# Designing a nanobody against an Ilumatobacter pyridoxamine 5'-phosphate oxidase domain

How can a binder grip a surface that mixes aromatic rings, exposed backbone and charged groups? Covering nonpolar atoms pays, but burying a polar group without a partner costs energy. This is the problem posed by a patch of loops and helices on a pyridoxamine 5'-phosphate oxidase N-terminal domain-containing protein from Ilumatobacter. All structures and binding effects described here are computed, not measured.

Target sequence: MKLPEAYFDLLDAPVNGLLATVMSSGAPQVSPVWFLRDGDEILVSSVGGRLRERHVSANPSVAFTVVDPRNLMRYIEIRGTMTVTADPTASTRDAVCRKHGFEDGTAFDKPGTPRITLRLTPTFVVEH

Starting nanobody: EVQLVESGGGLVQAGGSLRLSCVASGITSGLKQMAWYRQPPGNERDWVATIVKDQTRYADSVKGRFTVSRDNAKNTLYLQMNSLEPEDTATYYCWDEDRLIWGQGTLVTVSS

The two are predicted to dock like this:
């Protein structure tokens, strides 16, 4: 599914997204994340072995919202499926850090921190 | 309830300096991703500076003149503004990116 170009200004801006996942209990969980738009998909770099990876692996159904900090009534909601892939060079972390203006992504991790890439493939989009 | 309160604004001559503070109350987990924005009269709110952990980032228009910092023990964010220009005149806002909360703003007026 294509992401609306009218929202690329927001999706490419150095702001947080809110990622909703389903816990093993079936309950929703929402947390702020840094992200990267890759064409019509959303990438999130996550530390491997953490709860978020386990929840996504067990239930790939997610929602993702980005709010315009200049106008909190303007936001985009992206629903879809999220997949987990290994990121042994931490390339997604580094790209997301550069989007946020930080040249050295290793500044955000302890040495040896494992990184994975979470990839959201959209199936439904709500523009606001 | 979490609140952000800015202070330190005022009238200053061009070339002068001001230090803004933003005190966060009602939080227990500290400040993580914080930013300063400014709204010039009759204009939109523009990004000024961001601090995440110990990493900082600045808009090109303020780079080298402004410094963002924080004191986590006091839950306080600072903006040191040096070499102020009339174009820096704006209401300055503190922004908590994780909680999506704005402060009420503090007015900075730079006279020529």
């Amino acid at each position: 599914m294509k992401l609306p170009e009218a929202y690329f200004d927001l999706l490419d801006a150095p702001v947080n997204g809110l990622l909703a996942t389903v816990m093993s209990s079936g309950a929703p969980q929402v947390s702020p994340v840094w992200f990267l738009r890759d064409g019509d998909e959303i990438l999130v770099s996550s530390v491997g072995g953490r709860l978020r990876e386990r929840h996504v692996s067990a239930n790939p159904s997610v929602a993702f919202t980005v709010v315009d900090p200049r106008n909190l009534m303007r936001y985009i909601e992206i629903r879809g499926t999220m997949t987990v892939t290994a990121d042994p060079t931490a390339s997604t972390r580094d790209a997301v850090c550069r989007k946020h203006g930080f040249e050295d992504g290793t500044a955000f991790d302890k040495p040896g921190t494992p990184r994975i890439t979470l990839r959201l493939t959209p199936t439904f989009v709500v523009e606001h | 309830e979490v609140q952000l309160v800015e202070s330190g604004g005022g009238l200053v001559q061009a070339g002068g300096s001001l230090r803004l503070s933003c005190v966060a109350s009602g939080i227990t987990s500290g400040l993580k991703q914080m930013a300063w924005y400014r709204q010039p009269p009759g204009n939109e709110r523009d990004w000024v500076a961001t601090i995440v952990k110990d990493q900082t980032r600045y808009a090109d228009s303020v780079k080298g003149r402004f410094t963002v910092s924080r004191d986590n023990a006091k839950n306080t964010l600072y903006l040191q503004m040096n070499s102020l220009e009339p174009e820096d005149t704006a209401t300055y806002y503190c922004w908590d990116e994780d909680r999506l909360i704005w402060g009420q703003g503090t007015l900075v007026t730079v006279s020529s």

Numbering runs sequentially along each chain and follows no antibody scheme. The CDRs are the nanobody's three variable loops. Each variant is made from, and compared with, the best design so far, called the working design.

## Variant 1

Problem: What happens with valine in place of Trp95, in the binder's CDR3?

Solution: The modelled interface deteriorates. Trp95 rests against the target's Pro69 and Leu72, and with valine there is no reliable binding geometry. A short, branched side chain probably cannot replace the ring's broad face.

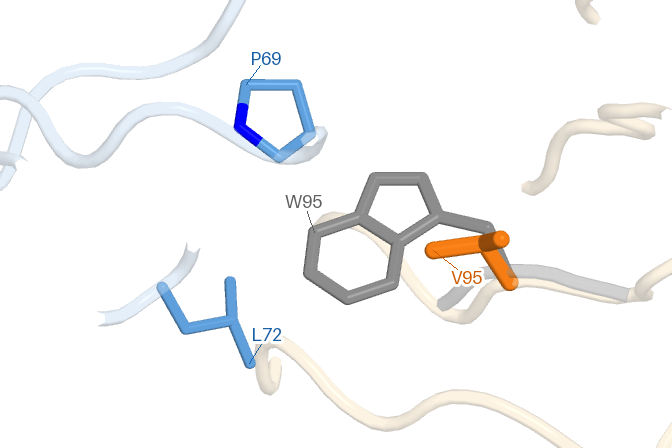
Valine in place of Trp95, overlaid on the earlier pose near Pro69 and Leu72, with the old side chain gray, the new one orange and target residues blue. Each close-up shows one of several predicted models, with close polar atoms joined by dashes; the text follows the consensus of the predictions, so the two can differ.

## Variant 2

Problem: How does the binder fare with lysine in place of Gln33 (CDR1) and tyrosine in place of Arg57 (CDR2)?

Solution: The pair makes the modelled interface deteriorate. Gln33 hydrogen-bonds to the target's Asn16 and Trp34, while Arg57 bonds to the backbone of target His100. The variant's placement is uncertain, and either mutation could be responsible.

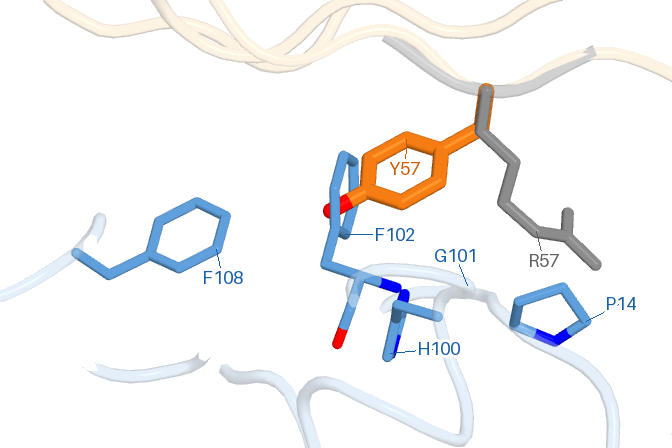
Tyrosine in place of Arg57, overlaid on the earlier pose near target His100, Gly101 and Phe102.

## Variant 3

Problem: What follows from leucine in place of Val52 (CDR2) and phenylalanine in place of Leu100 (CDR3)?

Solution: The modelled interface deteriorates. Val52 sits against the target's Trp34, Phe102 and Phe108, and the binder's Leu100 touches target Val67. Both replacements are larger, so crowding is plausible, but no dependable pose emerges and their effects cannot be separated.

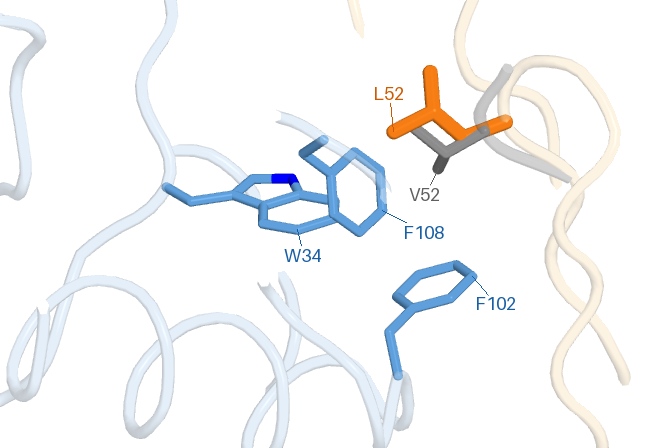
Leucine in place of Val52, with target Trp34, Phe102 and Phe108.

## Variant 4

Problem: What does serine in place of Gln33 do?

Solution: It causes the modelled interface to deteriorate, leaving the binder's position unresolved. Serine can form hydrogen bonds, but it is probably too short to span the target's Asn16 and Trp34 as glutamine does.

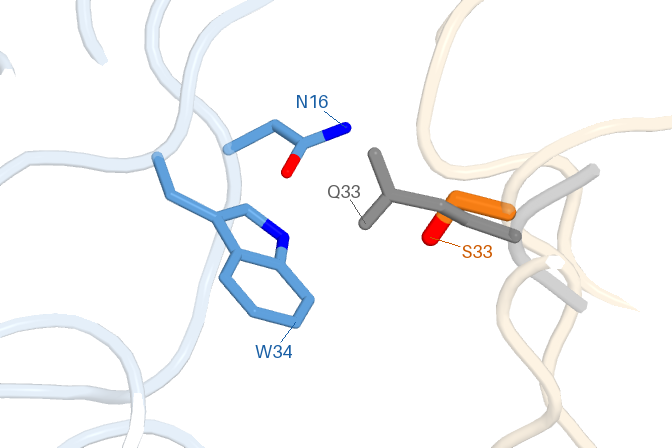
Serine in place of Gln33, with target Asn16 and Trp34.

## Variant 5

Problem: What is the effect of methionine in place of Gln55, in CDR2?

Solution: The modelled interface holds about level. Both side chains lie against the target's Phe102 and Phe108. Methionine generally suits aromatic neighbours, but it gains no partner here, and the binder's Val52 loses touch with Phe108. The starting sequence remains the working design.

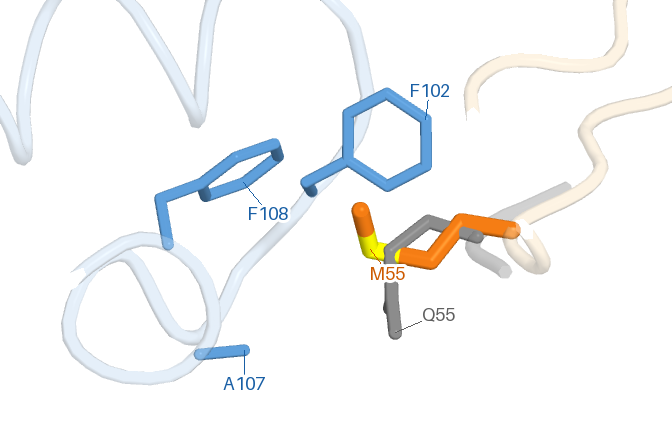
Methionine in place of Gln55, with target Phe102, Ala107 and Phe108.

## Variant 6

Problem: How does the design respond to glutamine in place of Glu97, in CDR3?

Solution: There is little change in the modelled interface. Glutamate touches the target's Val15 and Asn16 and bonds to the backbone of Asn16. Glutamine loses Val15 but still hydrogen-bonds with Asn16, suggesting that the negative charge is dispensable. The mutation is not kept.

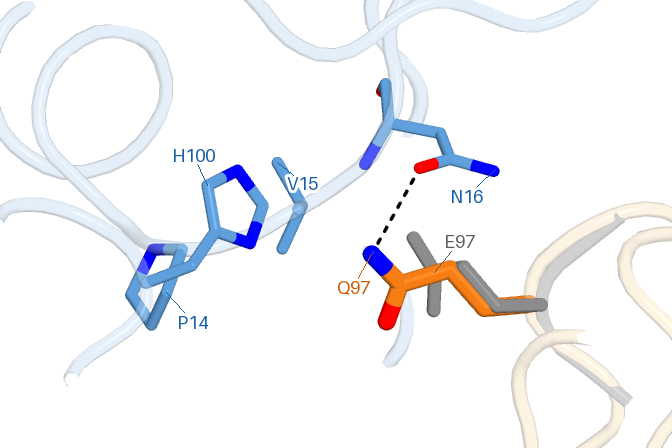
Glutamine in place of Glu97, with target Val15 and Asn16.

## Variant 7

Problem: And with arginine in place of Glu97?

Solution: The modelled interface deteriorates, and no trustworthy pose is found. Since neutral glutamine is tolerated, the trouble probably lies in bringing a long, positively charged side chain up to the target's Val15 and Asn16.

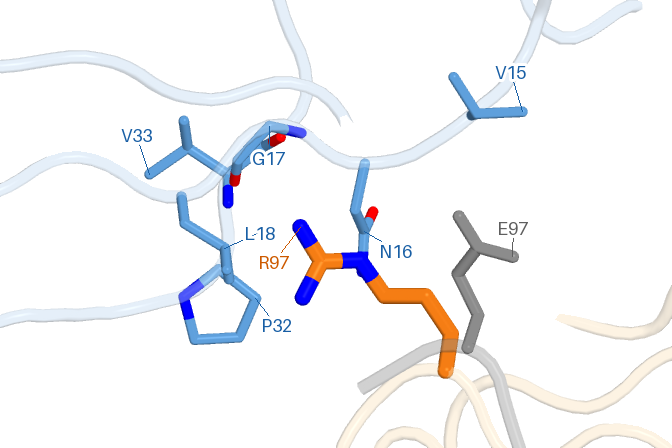
Arginine in place of Glu97, overlaid on the earlier pose near target Val15, Asn16 and Pro32.

## Variant 8

Problem: What comes of tyrosine in place of Lys53, in CDR2?

Solution: Here the modelled interface deteriorates. Lys53 only grazes the target's Phe108, yet the variant cannot be placed with confidence. The contacts do not explain this result.

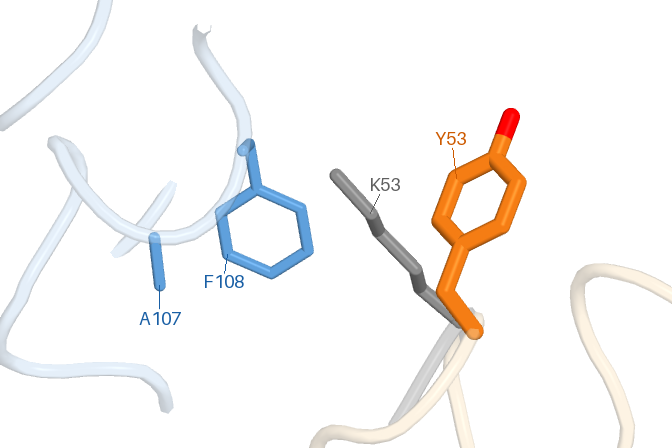
Tyrosine in place of Lys53, with target Ala107 and Phe108.

## Variant 9

Problem: How does tyrosine in place of Gln33 perform?

Solution: With this mutation the modelled interface deteriorates, and the pose is uncertain. As both a smaller and a larger polar residue fall short, glutamine's reach and amide group seem well matched to the target's Asn16 and Trp34.

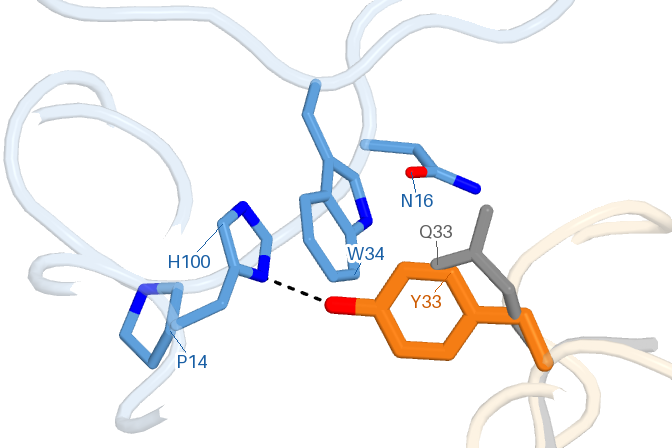
Tyrosine in place of Gln33, with target Asn16 and Trp34.

## Variant 10

Problem: What happens with methionine in place of Gln55 together with glycine in place of Arg57?

Solution: The modelled interface improves greatly, and this becomes the working design. Met55 adds the target's Ala107 to its contacts with Phe102 and Phe108. Gly57 gives up arginine's hydrogen bond and merely brushes target residues 100 to 102. The binder's Trp47 now meets target Pro14 and His100, and its Thr50 meets Phe102. Meanwhile, binder Asp98 loses target Asn16 and Pro32, and Val52 loses Phe108.

Methionine alone makes little difference, so glycine matters, either by itself or in partnership with it. Removing the long arginine may let neighbouring residues settle onto the target.

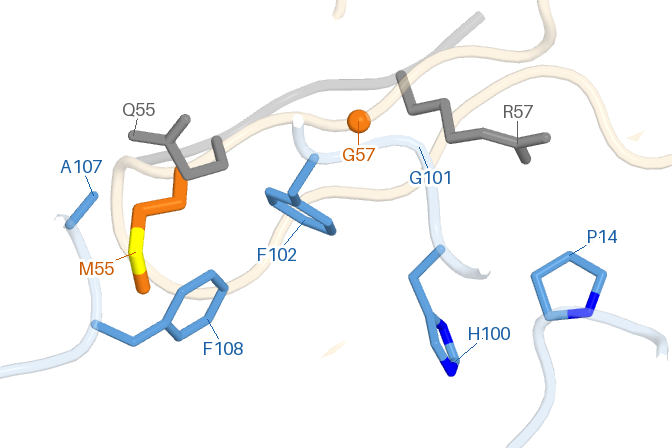
Methionine in place of Gln55 and glycine in place of Arg57, with target His100, Gly101, Phe102, Ala107 and Phe108.

## Variant 11

Problem: What results from arginine in place of Met55 and lysine in place of Gly57?

Solution: The modelled interface deteriorates sharply, with no credible pose. Arginine puts a charge where methionine covers the target's Phe102, Ala107 and Phe108, while lysine restores bulk beside His100 and Gly101. Either or both could be at fault.

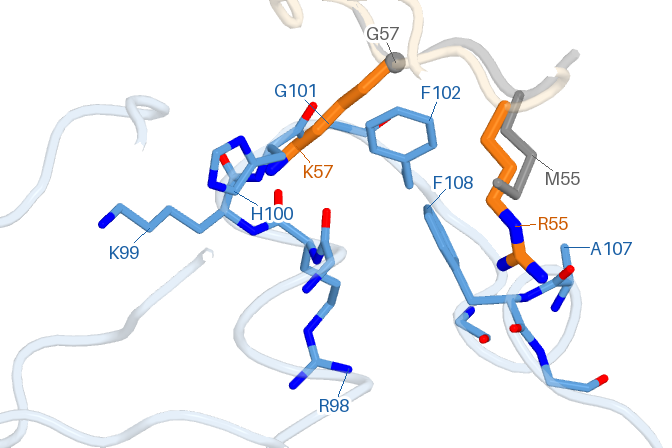
Arginine in place of Met55 and lysine in place of Gly57, overlaid on the earlier pose near target His100, Phe102 and Phe108.

## Variant 12

Problem: What does tryptophan in place of Glu97 bring?

Solution: The modelled interface improves, and the working design takes up Trp97. Glutamate at this stage contacts only the target's Asn16, whereas tryptophan spreads across Val15, Asn16 and Pro69. Covering this surface with a broad, uncharged ring apparently outweighs two lost hydrogen bonds: Glu97 to the Asn16 backbone, and binder Gln33 to target Trp34.

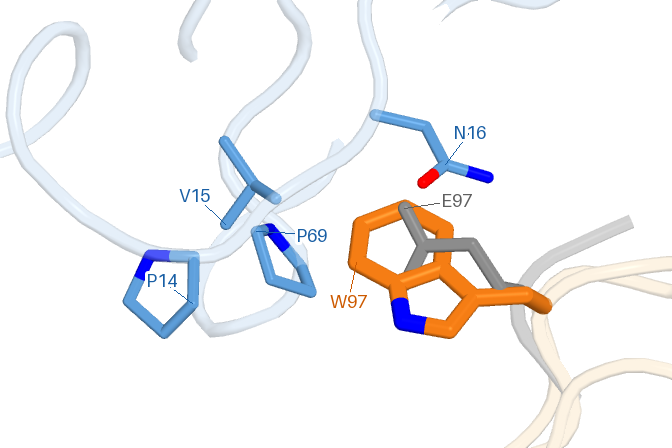
Tryptophan in place of Glu97, with target Val15, Asn16 and Pro69.

## Variant 13

Problem: What is the result of phenylalanine in place of Tyr58, in CDR2?

Solution: The modelled interface improves, so Phe58 is carried forward. Both residues make the same backbone-to-backbone hydrogen bond with the target's Gly101. Elsewhere, the binder's Trp47 gains contact with Gly101, and its Thr50 with target Trp34. Losing the hydroxyl may allow a small repositioning, though the local contacts do not show how.

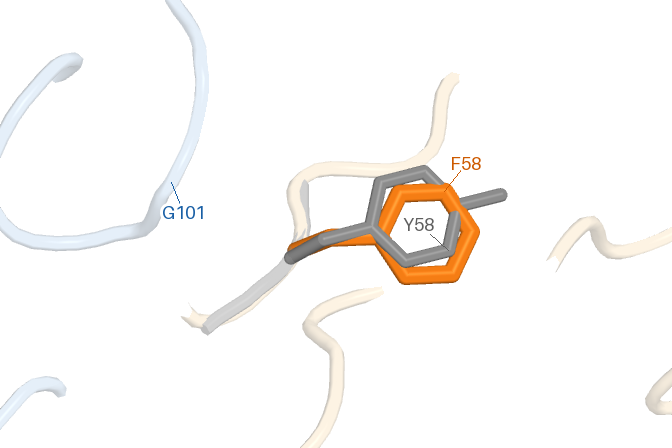
Phenylalanine in place of Tyr58, with target Gly101.

## Variant 14

Problem: How does the design fare with tyrosine in place of Gln33 and arginine in place of Met55?

Solution: A large deterioration of the modelled interface follows. Tyr33 touches the target's Asn16 and Trp34, trading glutamine's hydrogen bond to the former for one to the latter. Arg55 bonds to the backbone of target Ala107 and keeps Phe108, but leaves Phe102. A salt bridge from binder Lys63 to target Glu103 also disappears. Tyr33 is unfavorable alone in an earlier design, so Arg55's share is unknown.

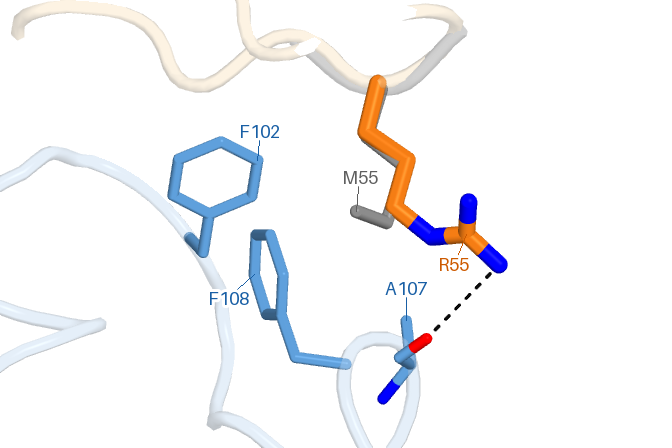
Arginine in place of Met55, with target Phe102, Ala107 and Phe108.

## Variant 15

Problem: What happens with phenylalanine in place of Trp95?

Solution: The modelled interface stays much the same, and Trp95 is retained. Tryptophan now touches only the target's Pro69, as does phenylalanine. Together with the earlier valine result, this suggests that a flat ring matters more than which ring it is.

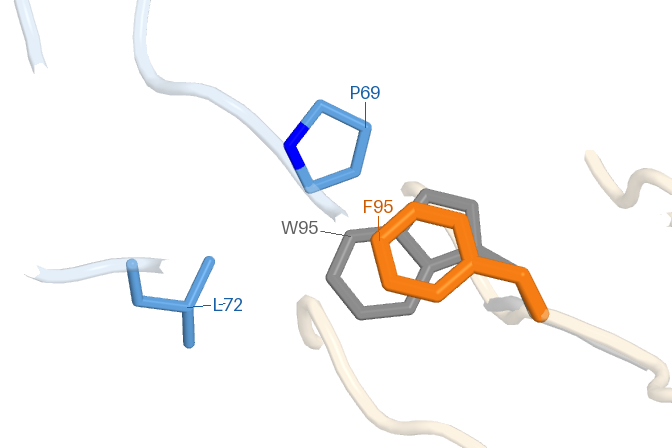
Phenylalanine in place of Trp95, with target Pro69 and Leu72.

## Variant 16

Problem: What is the effect of serine in place of Thr56, in CDR2?

Solution: It leaves the modelled interface essentially unchanged. Both residues only skim the target's Phe102, so threonine's methyl group probably contributes little. The working design keeps Thr56.

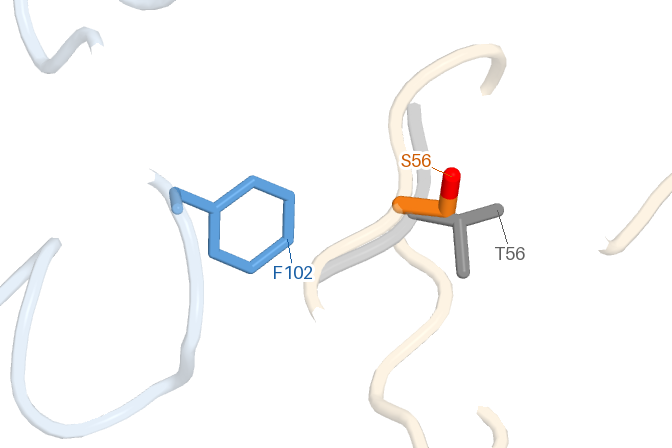
Serine in place of Thr56, with target Phe102.

## What this target wants from a binder

The best design is variant 13, carrying Met55, Gly57, Phe58 and Trp97. Its modelled interface is confidently placed and greatly improved over the start.

Final nanobody: EVQLVESGGGLVQAGGSLRLSCVASGITSGLKQMAWYRQPPGNERDWVATIVKDMTGFADSVKGRFTVSRDNAKNTLYLQMNSLEPEDTATYYCWDWDRLIWGQGTLVTVSS

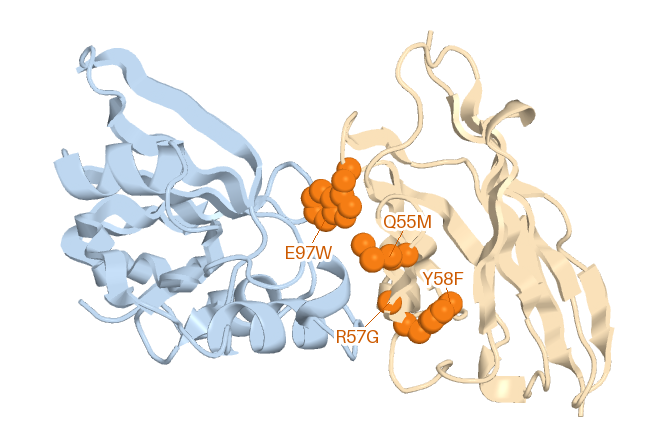
The final complex, with the target pale blue, the binder pale orange and side chains that differ from the start as orange spheres.

The predictions favor broad, uncharged coverage of two areas. Around the target's Val15, Asn16 and Pro69, they favor tryptophan at binder position 97 and an aromatic ring at 95, alongside the framework's Trp102. Around target His100 to Phe108, they favor methionine at 55 paired with glycine at 57, and phenylalanine at 58. In that arrangement the binder's Trp47 and Thr50 lie against the target too.

Between these areas, glutamine is the preferred residue of those tried at binder position 33, bonding to target Asn16 and resting on Trp34, which binder Val52 also touches. Backbone hydrogen bonds to target Pro69, His100 and Gly101, and the salt bridge to Glu103, complete the modelled grip.

The predictions disfavor valine at binder position 95, arginine at 97, serine or tyrosine at 33, and tyrosine at 53. Arginine at 55, lysine at 33, bulky residues at 57 and enlargements at 52 and 100 also warrant caution, although these replacements appear only in paired mutations.